# Reading a minibinder interface on phosphoglycerate mutase

The surface this binder covered on phosphoglycerate mutase from Acetobacteraceae was mostly loops, bordered by short stretches of helix. It mixed acidic side chains and arginines with exposed backbone, prolines and tyrosines. A 68-residue minibinder met it with its first helix, its fourth helix and its C-terminal tail.

Target sequence: MATASDPAGIEGPARTLVLMRHAEAFPGPYGDPSPSSDLGRPLTPAGRRQAHQRGTQLREIGFVPEMAVISPAMRSGETYAALGPFSTTVAPQLRQEARLYECGSESILEILQETPENINNIIVIGHNPDLYQLVMDLAGHAIDDPDKTILIRGFPVASLACFTVHGPWHALARKQAVLTLALCN

Starting binder: MDEDFNLESKEEVESIASAVVKGSPPLKFEEVKPYVPEKYRPTLKRLTEKYSQKEMVRILASKYGIDF

Co-folded model of the target and the binder:
């Protein structure tokens, strides 16, 4: 038996969504607000260690992504690389997505809604403030949840939130996601 | 664009950045003021009246080194 029936009538493999902020990166040149300068910022050595630790933690909970969606920023791609492999037999589909960079939290939700329905486990590596806004929107007002209490404090570099997603990606909204883990340090 | 965006201490920079990250656009002073100590709220009010969230993100990153 791959899954058990839920009294709510939903059957199928559990879907896992991980929303992760890139790890610590070097600052860009002082006074240069250009996107091209910002996109080229690499991870610091501490940032690489942060990402490696998050990869270890994700492996410990049994997370195996089938798709990884990363922003075009160097720090996002380097964060993904530093997580390490999740499976010896299957590599995730990699998708670089420009809309993860400064396009609003609603663009991230649209990216998720476009996910092929044969994908069950997905990780997204992006940026504040947009990523944090989406995390808080999906987590809702579960104020008594210890993971929600952690998220209210902020979403520092290398933070991640894991959700179980009920139903199809194209219908993903606040009520279809359940926060299961927050790691914010 | 950043002539009125002059923050004087690390604490002020971090407080303003926290409000920018925690607020939903468009950033409204009344909604984000709880994220900032009282002494920085006049600055927060002026900035939210003049700058969009995206503009504040770019200035905080480029002028003060805040990582987004």
């Amino acid at each position: 038996m791959a899954t058990a029936s839920d009294p709510a009538g939903i059957e199928g493999p559990a879907r896992t969504l991980v929303l992760m902020r890139h790890a610590e990166a070097f600052p860009g040149p002082y006074g240069d607000p250009s996107p091209s300068s910002d996109l080229g910022r690499p991870l610091t050595p501490a940032g690489r260690r942060q990402a490696h630790q998050r990869g270890t933690q994700l492996r410990e909970i049994g997370f195996v992504p089938e798709m990884a969606v990363i922003s075009p920023a160097m720090r996002s791609g380097e964060t993904y690389a530093a997580l390490g492999p999740f499976s010896t037999t299957v590599a995730p589909q990699l998708r670089q997505e420009a809309r993860l960079y400064e396009c609003g939290s609603e663009s991230i939700l649209e990216i998720l809604q476009e996910t092929p329905e044969n994908i069950n486990n997905i990780i997204v590596i992006g940026h504040n403030p947009d990523l944090y806004q989406l995390v808080m929107d999906l987590a809702g007002h579960a104020i008594d949840d210890p993971d929600k209490t952690i998220l209210i404090r902020g979403f520092p570099v290398a933070s991640l939130a894991c959700f179980t997603v009920h139903g199809p990606w194209h219908a993903l909204a606040r009520k279809q996601a359940v926060l299961t883990l927050a790691l914010c340090n | 664009m950043d002539e009125d965006f002059n923050l004087e201490s690390k604490e002020e920079v971090e407080s303003i950045a926290s409000a920018v990250v925690k607020g939903s656009p468009p950033l409204k002073f009344e909604e984000v003021k709880p994220y900032v100590p009282e002494k920085y709220r006049p600055t927060l009010k002026r900035l939210t009246e003049k700058y969009s969230q995206k503009e504040m993100v770019r200035i905080l990153a480029s002028k003060y080194g805040i990582d987004f």

Every structure and every effect on binding described here came from computation, with no experimental measurement behind it. Each trial edited the working design, meaning the best binder up to that point, and was compared with it.

## The tail and the basic residues of helix 4

The first trial was F68H, at the binder's C-terminus. Phe68 lay against the target's Asn128, and its backbone hydrogen-bonded to that residue and to His22. In this binder, F68H was predicted to reduce binding sharply. The variant could not be placed on the target with confidence. Histidine is smaller and more polar than phenylalanine, so it may have been a poor substitute for the nonpolar ring.

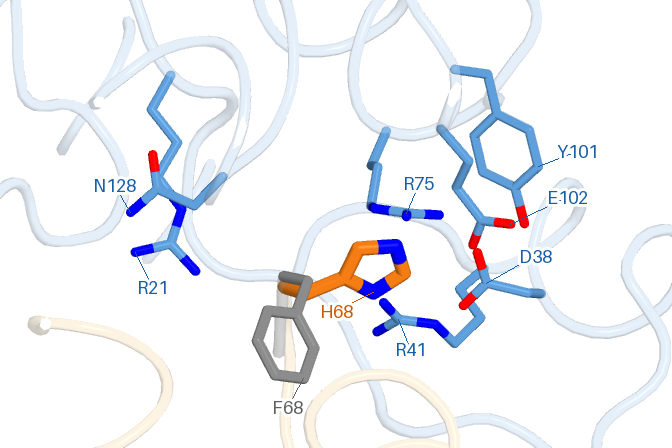
F68H near the target's Arg21, Tyr101 and Asn128, with the old side chain in gray, the new one in orange and target residues in blue. Dashes in these pictures mark polar contacts in a single prediction; the text follows the consensus of the predictions, so the two can differ.

R58E reversed a charge on helix 4, where Arg58 rested against the target's Glu102 and formed a salt bridge with it. With this edit, predicted binding went far down, and no reliable complex emerged. A glutamate here would replace attraction to Glu102 with repulsion, a likely reason for the loss.

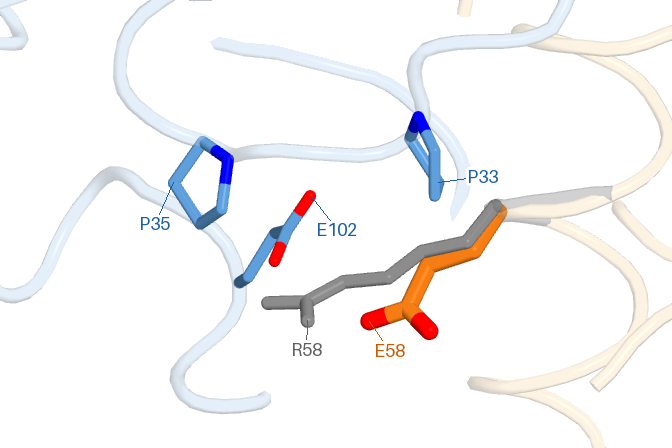
R58E, with the variant laid onto the earlier design's pose, beside the target's Pro33, Pro35 and Glu102.

Next came K54R+F68M. The binder's Lys54 touched the target's Glu102, while Phe68 sat against Asn128. Relative to the working design, the pair seemed to strongly disfavor complex formation in the model. The binder's position was left uncertain, and this trial alone could not tell which edit was responsible.

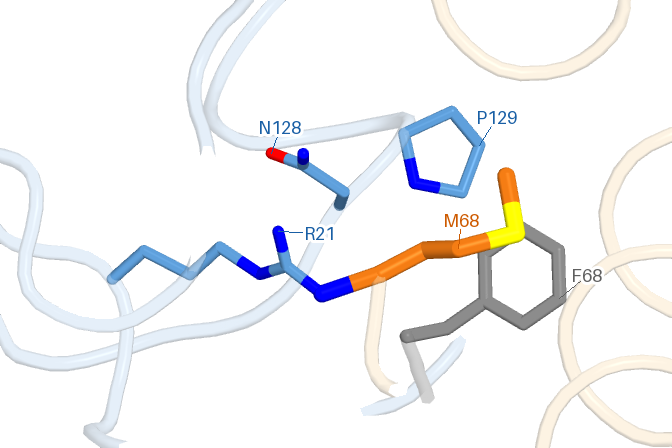
F68M with the target's Arg21, Asn128 and Pro129.

K54R was then tried by itself, replacing the same lysine beside Glu102. This edit boosted predicted binding and was carried into the working design. Arg54 only grazed Glu102, so the contacts did not explain the gain. The result did point to F68M as the trouble in the previous trial, perhaps because flexible methionine could not stand in for a flat ring.

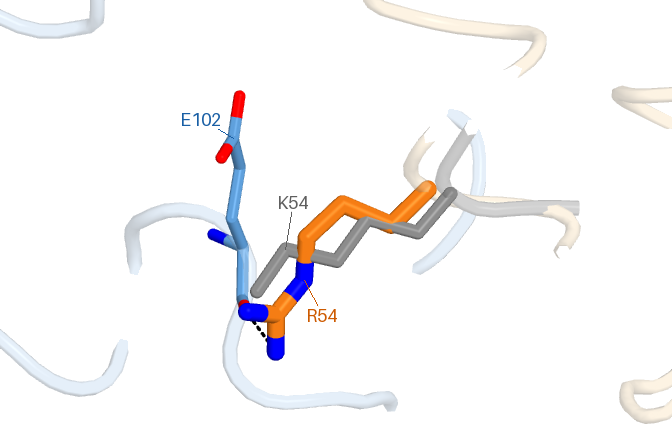
K54R beside the target's Glu102.

R58K+D67Y changed both helix 4 and the tail. Arg58 paired with the target's Glu102. Asp67 formed a salt bridge with the target's Arg41, hydrogen-bonded to the backbone of Ala25, and used its own backbone to reach Arg21. With both edits made, computed binding fell steeply, and no trustworthy arrangement was found. Tyrosine removed the charge facing Arg41, while lysine kept a positive charge but shortened its reach. Either could have contributed.

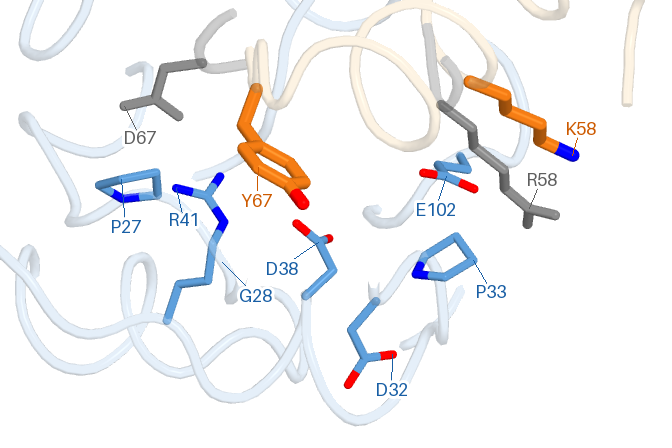
D67Y and R58K among the target's Asp32, Asp38, Arg41 and Glu102.

F68S put a small polar residue at the end of the tail. In the working design, Phe68 leaned on the target's Asn128, with backbone hydrogen bonds to Arg21, His22 and Asn128. The edit was predicted to weigh heavily against complex formation, and the model did not settle on a placement. Serine has the same backbone groups to offer, which suggested that the side chain was needed to hold them in position.

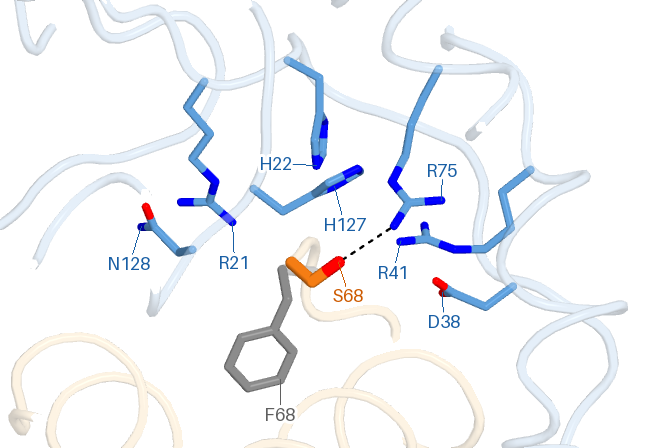
F68S with the target's Arg21, His22, His127 and Asn128.

F68Y added just a hydroxyl to that ring beside Asn128. In this binder, it greatly reduced predicted binding, again without a dependable structure of the complex. Being aromatic was evidently not enough. The site may have had no room for the hydroxyl, or no partner to satisfy it.

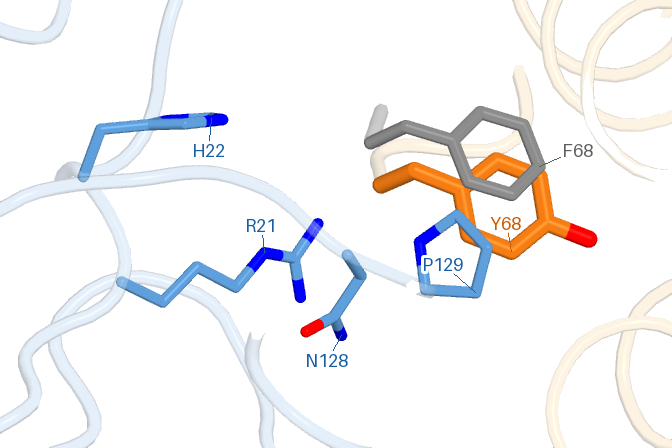
F68Y next to the target's Arg21, His22, Asn128 and Pro129.

## Along the two helices

S18D+A61K edited helix 1 and helix 4 at positions where neither Ser18 nor Ala61 had kept a consistent contact with the target. With this pair, predicted binding went up, and both edits joined the working design. Asp18 still had no regular partner. Lys61, however, lay against the target's Asp38 and formed salt bridges with Asp38 and Glu102, although it also came near the like charge of Arg75. Reaching those acids was the most plausible source of the gain, but the trial did not separate the edits.

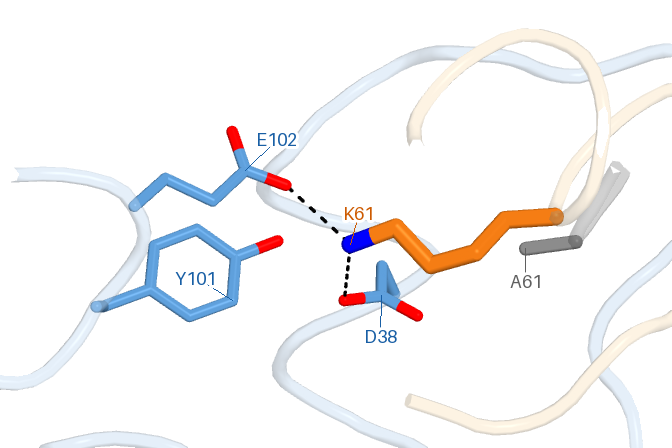
A61K with the target's Asp38, Tyr101 and Glu102.

R54E+S62Q followed, both on helix 4. By now Arg54 hydrogen-bonded to the backbone of the target's Glu102. Ser62 touched Pro33 and shared a backbone hydrogen bond with Gly31. Relative to the working design, the edits seemed to make the modelled complex much less favorable. Glu54 had no lasting contact, and Gln62 stayed against Pro33 but lost the bond to Gly31. Elsewhere, the binder's Pro25 picked up a contact with the target's Gln133. An acid near Glu102 and a bulkier residue against the Gly31 loop were both possible causes.

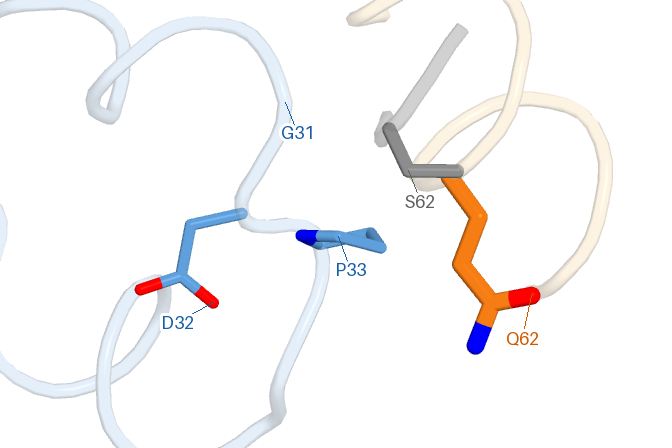
S62Q beside the target's Gly31, Asp32 and Pro33.

Q53S shortened a helix 4 side chain that rested on the target's Pro129. In this binder, the edit reduced predicted binding. Ser53 made only glancing contact with the proline. Glutamine's longer chain probably covered part of the nonpolar ring that serine could hardly reach.

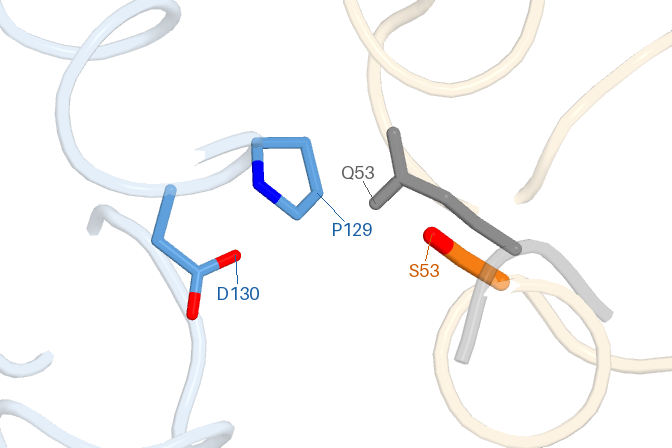
Q53S near the target's Pro129 and Asp130.

V57A+F68M combined an edit at Val57, which also sat on the target's Pro129, with one at Phe68 beside Asn128. With these in place, computed binding went down a long way. Ala57 still touched Pro129, and Met68 kept the contact with Asn128 along with backbone bonds to Arg21, His22 and Asn128. The binder's Pro25 and Arg54 even gained contacts with the target's Gln133 and Cys103, respectively. The contacts therefore gave little explanation. F68M was already suspect, and alanine may have covered the proline less fully than valine.

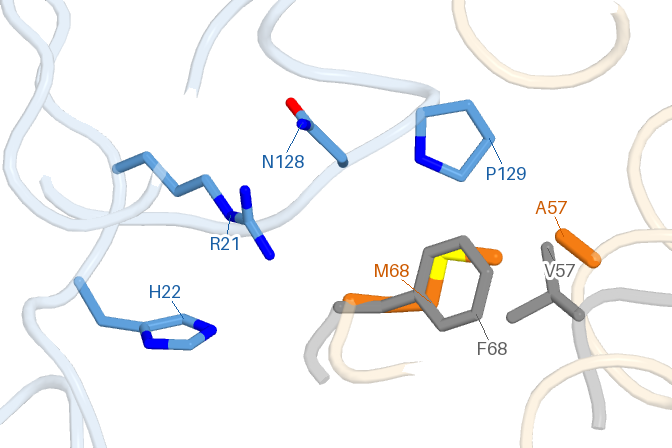
F68M and V57A with the target's Arg21, His22, Asn128 and Pro129.

## Helix 1, the tail and the Asp38–Glu102 patch

K22Y+D67N altered helix 1 and the tail. The binder's Lys22 lay along the target's Tyr132 and hydrogen-bonded to the backbone of Arg153. Asp67 now formed salt bridges with Arg41 and Arg75, and its backbone still bonded to Arg21. Relative to the working design, the pair was predicted to strongly disfavor the complex, and no clear binding mode remained. Asparagine keeps roughly the shape of aspartate without its charge, so the missing salt bridges were a reasonable suspect. The tyrosine at position 22 could also have been responsible.

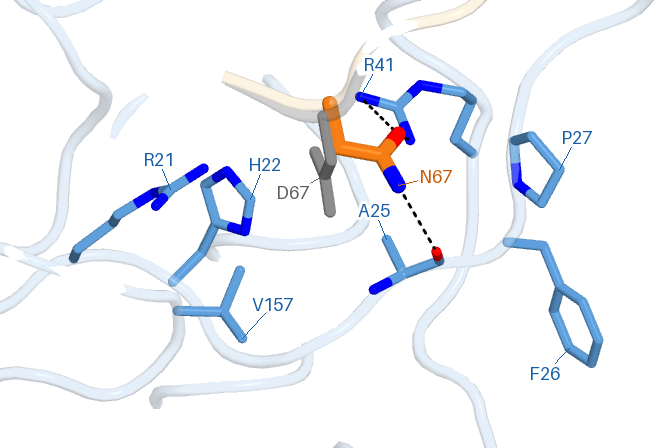
D67N with the target's Arg21, His22, Ala25 and Arg41.

R58Y+K61H replaced basic residues on helix 4. Arg58 had paired with the target's Glu102, and Lys61 with both Asp38 and Glu102. In this binder, the edits cut predicted binding severely. Tyr58 found no stable partner, while His61 touched Asp38 and hydrogen-bonded to it. The salt bridges were gone, as was the backbone bond from the binder's Ser62 to Gly31. A largely neutral pair probably suited this acidic patch poorly, though the share of each edit was unknown.

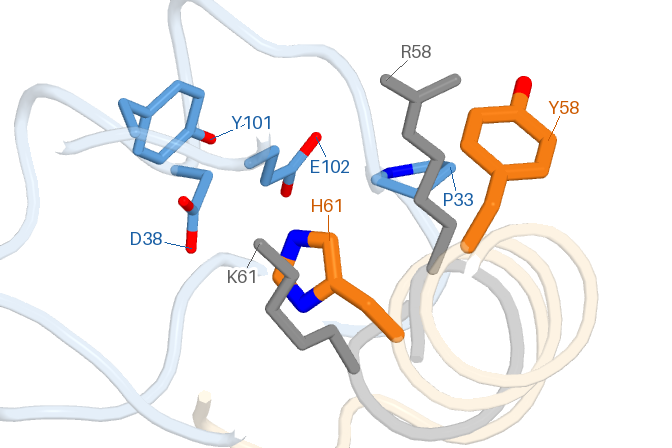
K61H and R58Y with the target's Pro33, Asp38, Tyr101 and Glu102.

K22R+R54K exchanged basic residues while preserving charge. Lys22 had contacted the target's Tyr132 and the backbone of Arg153, and Arg54 had bonded to the backbone of Glu102. With both swaps, predicted binding went down. Arg22 hydrogen-bonded to the backbones of Ile152 and Arg153 but no longer lay along Tyr132, while Lys54 kept the bond to Glu102. The lost tyrosine contact may have mattered, and so may undoing the earlier K54R gain.

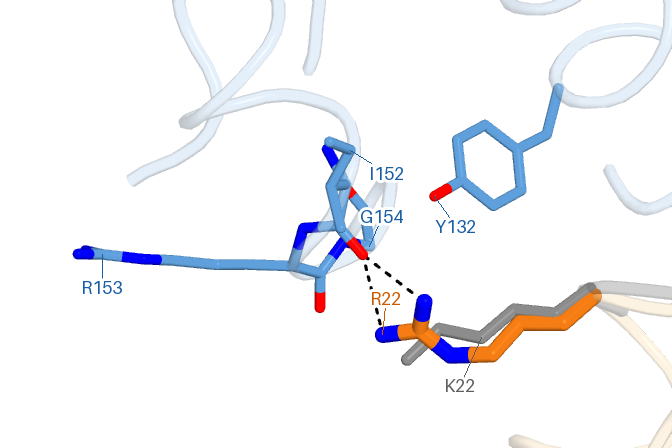
K22R beside the target's Tyr132, Ile152, Arg153 and Gly154.

K61V changed only the lysine that bridged the target's Asp38 and Glu102. Relative to the working design, it seemed to disfavor the modelled complex by a wide margin. Val61 scarcely reached Asp38, and the binder's Ser62 again lost its backbone bond to Gly31. This single edit supported the idea that Lys61 mattered for its length and charge, and perhaps also helped seat the neighboring backbone.

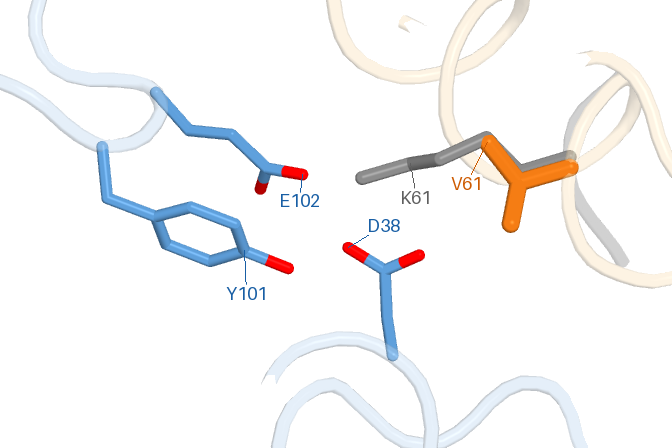
K61V with the target's Asp38, Tyr101 and Glu102.

V21L+F68V swapped nonpolar residues on either side of the target's Asn128. The binder's Val21 touched Asn128 and Tyr132, while Phe68 touched Asn128 and bonded through its backbone to that residue and His22. In this binder, the pair was predicted to reduce binding drastically, leaving its placement unresolved. Losing Phe68 fitted the earlier pattern, but the larger leucine might also have crowded the interface.

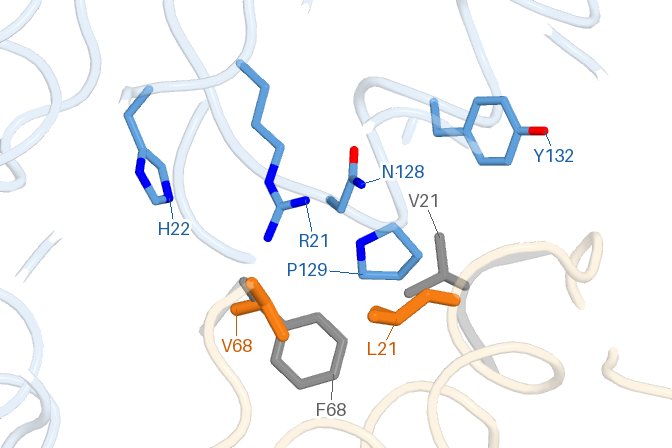
F68V and V21L with the target's His22, Asn128, Pro129 and Tyr132.

## What the target surface asks of a binder

The best design overall carried S18D+K54R+A61K and was predicted to bind far better than the starting binder, with a confidently modelled interface.

Final binder: MDEDFNLESKEEVESIADAVVKGSPPLKFEEVKPYVPEKYRPTLKRLTEKYSQREMVRILKSKYGIDF

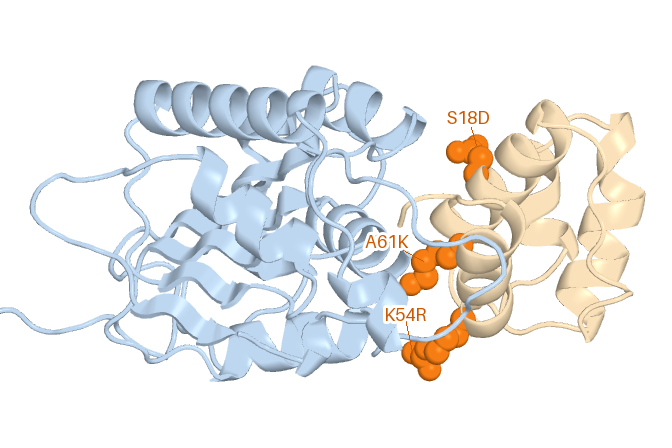
The final complex, with the target in pale blue, the binder in pale orange and side chains that differ from the start as orange spheres.

The predictions favored long, positive side chains on helix 4 facing the target's Asp38 and Glu102: arginine at positions 54 and 58, and lysine at 61. They also favored Gln53 over serine against Pro129. In the tail, they favored phenylalanine at 68, where every variant with a replacement fared far worse.

Other positions were changed only in pairs, so the case for them was weaker. The best model kept Asp67 against the target's Arg41 and Arg75, a small Ser62 beside Gly31 and Pro33, and Val57 on Pro129. On helix 1, Val21 and Lys22 covered Tyr132, while Asp18 had no evident role at the interface.

The changes to avoid, on these predictions, were acids facing Glu102, short or neutral residues at 61, loss of the negative charge at 67, and even close relatives of phenylalanine at 68.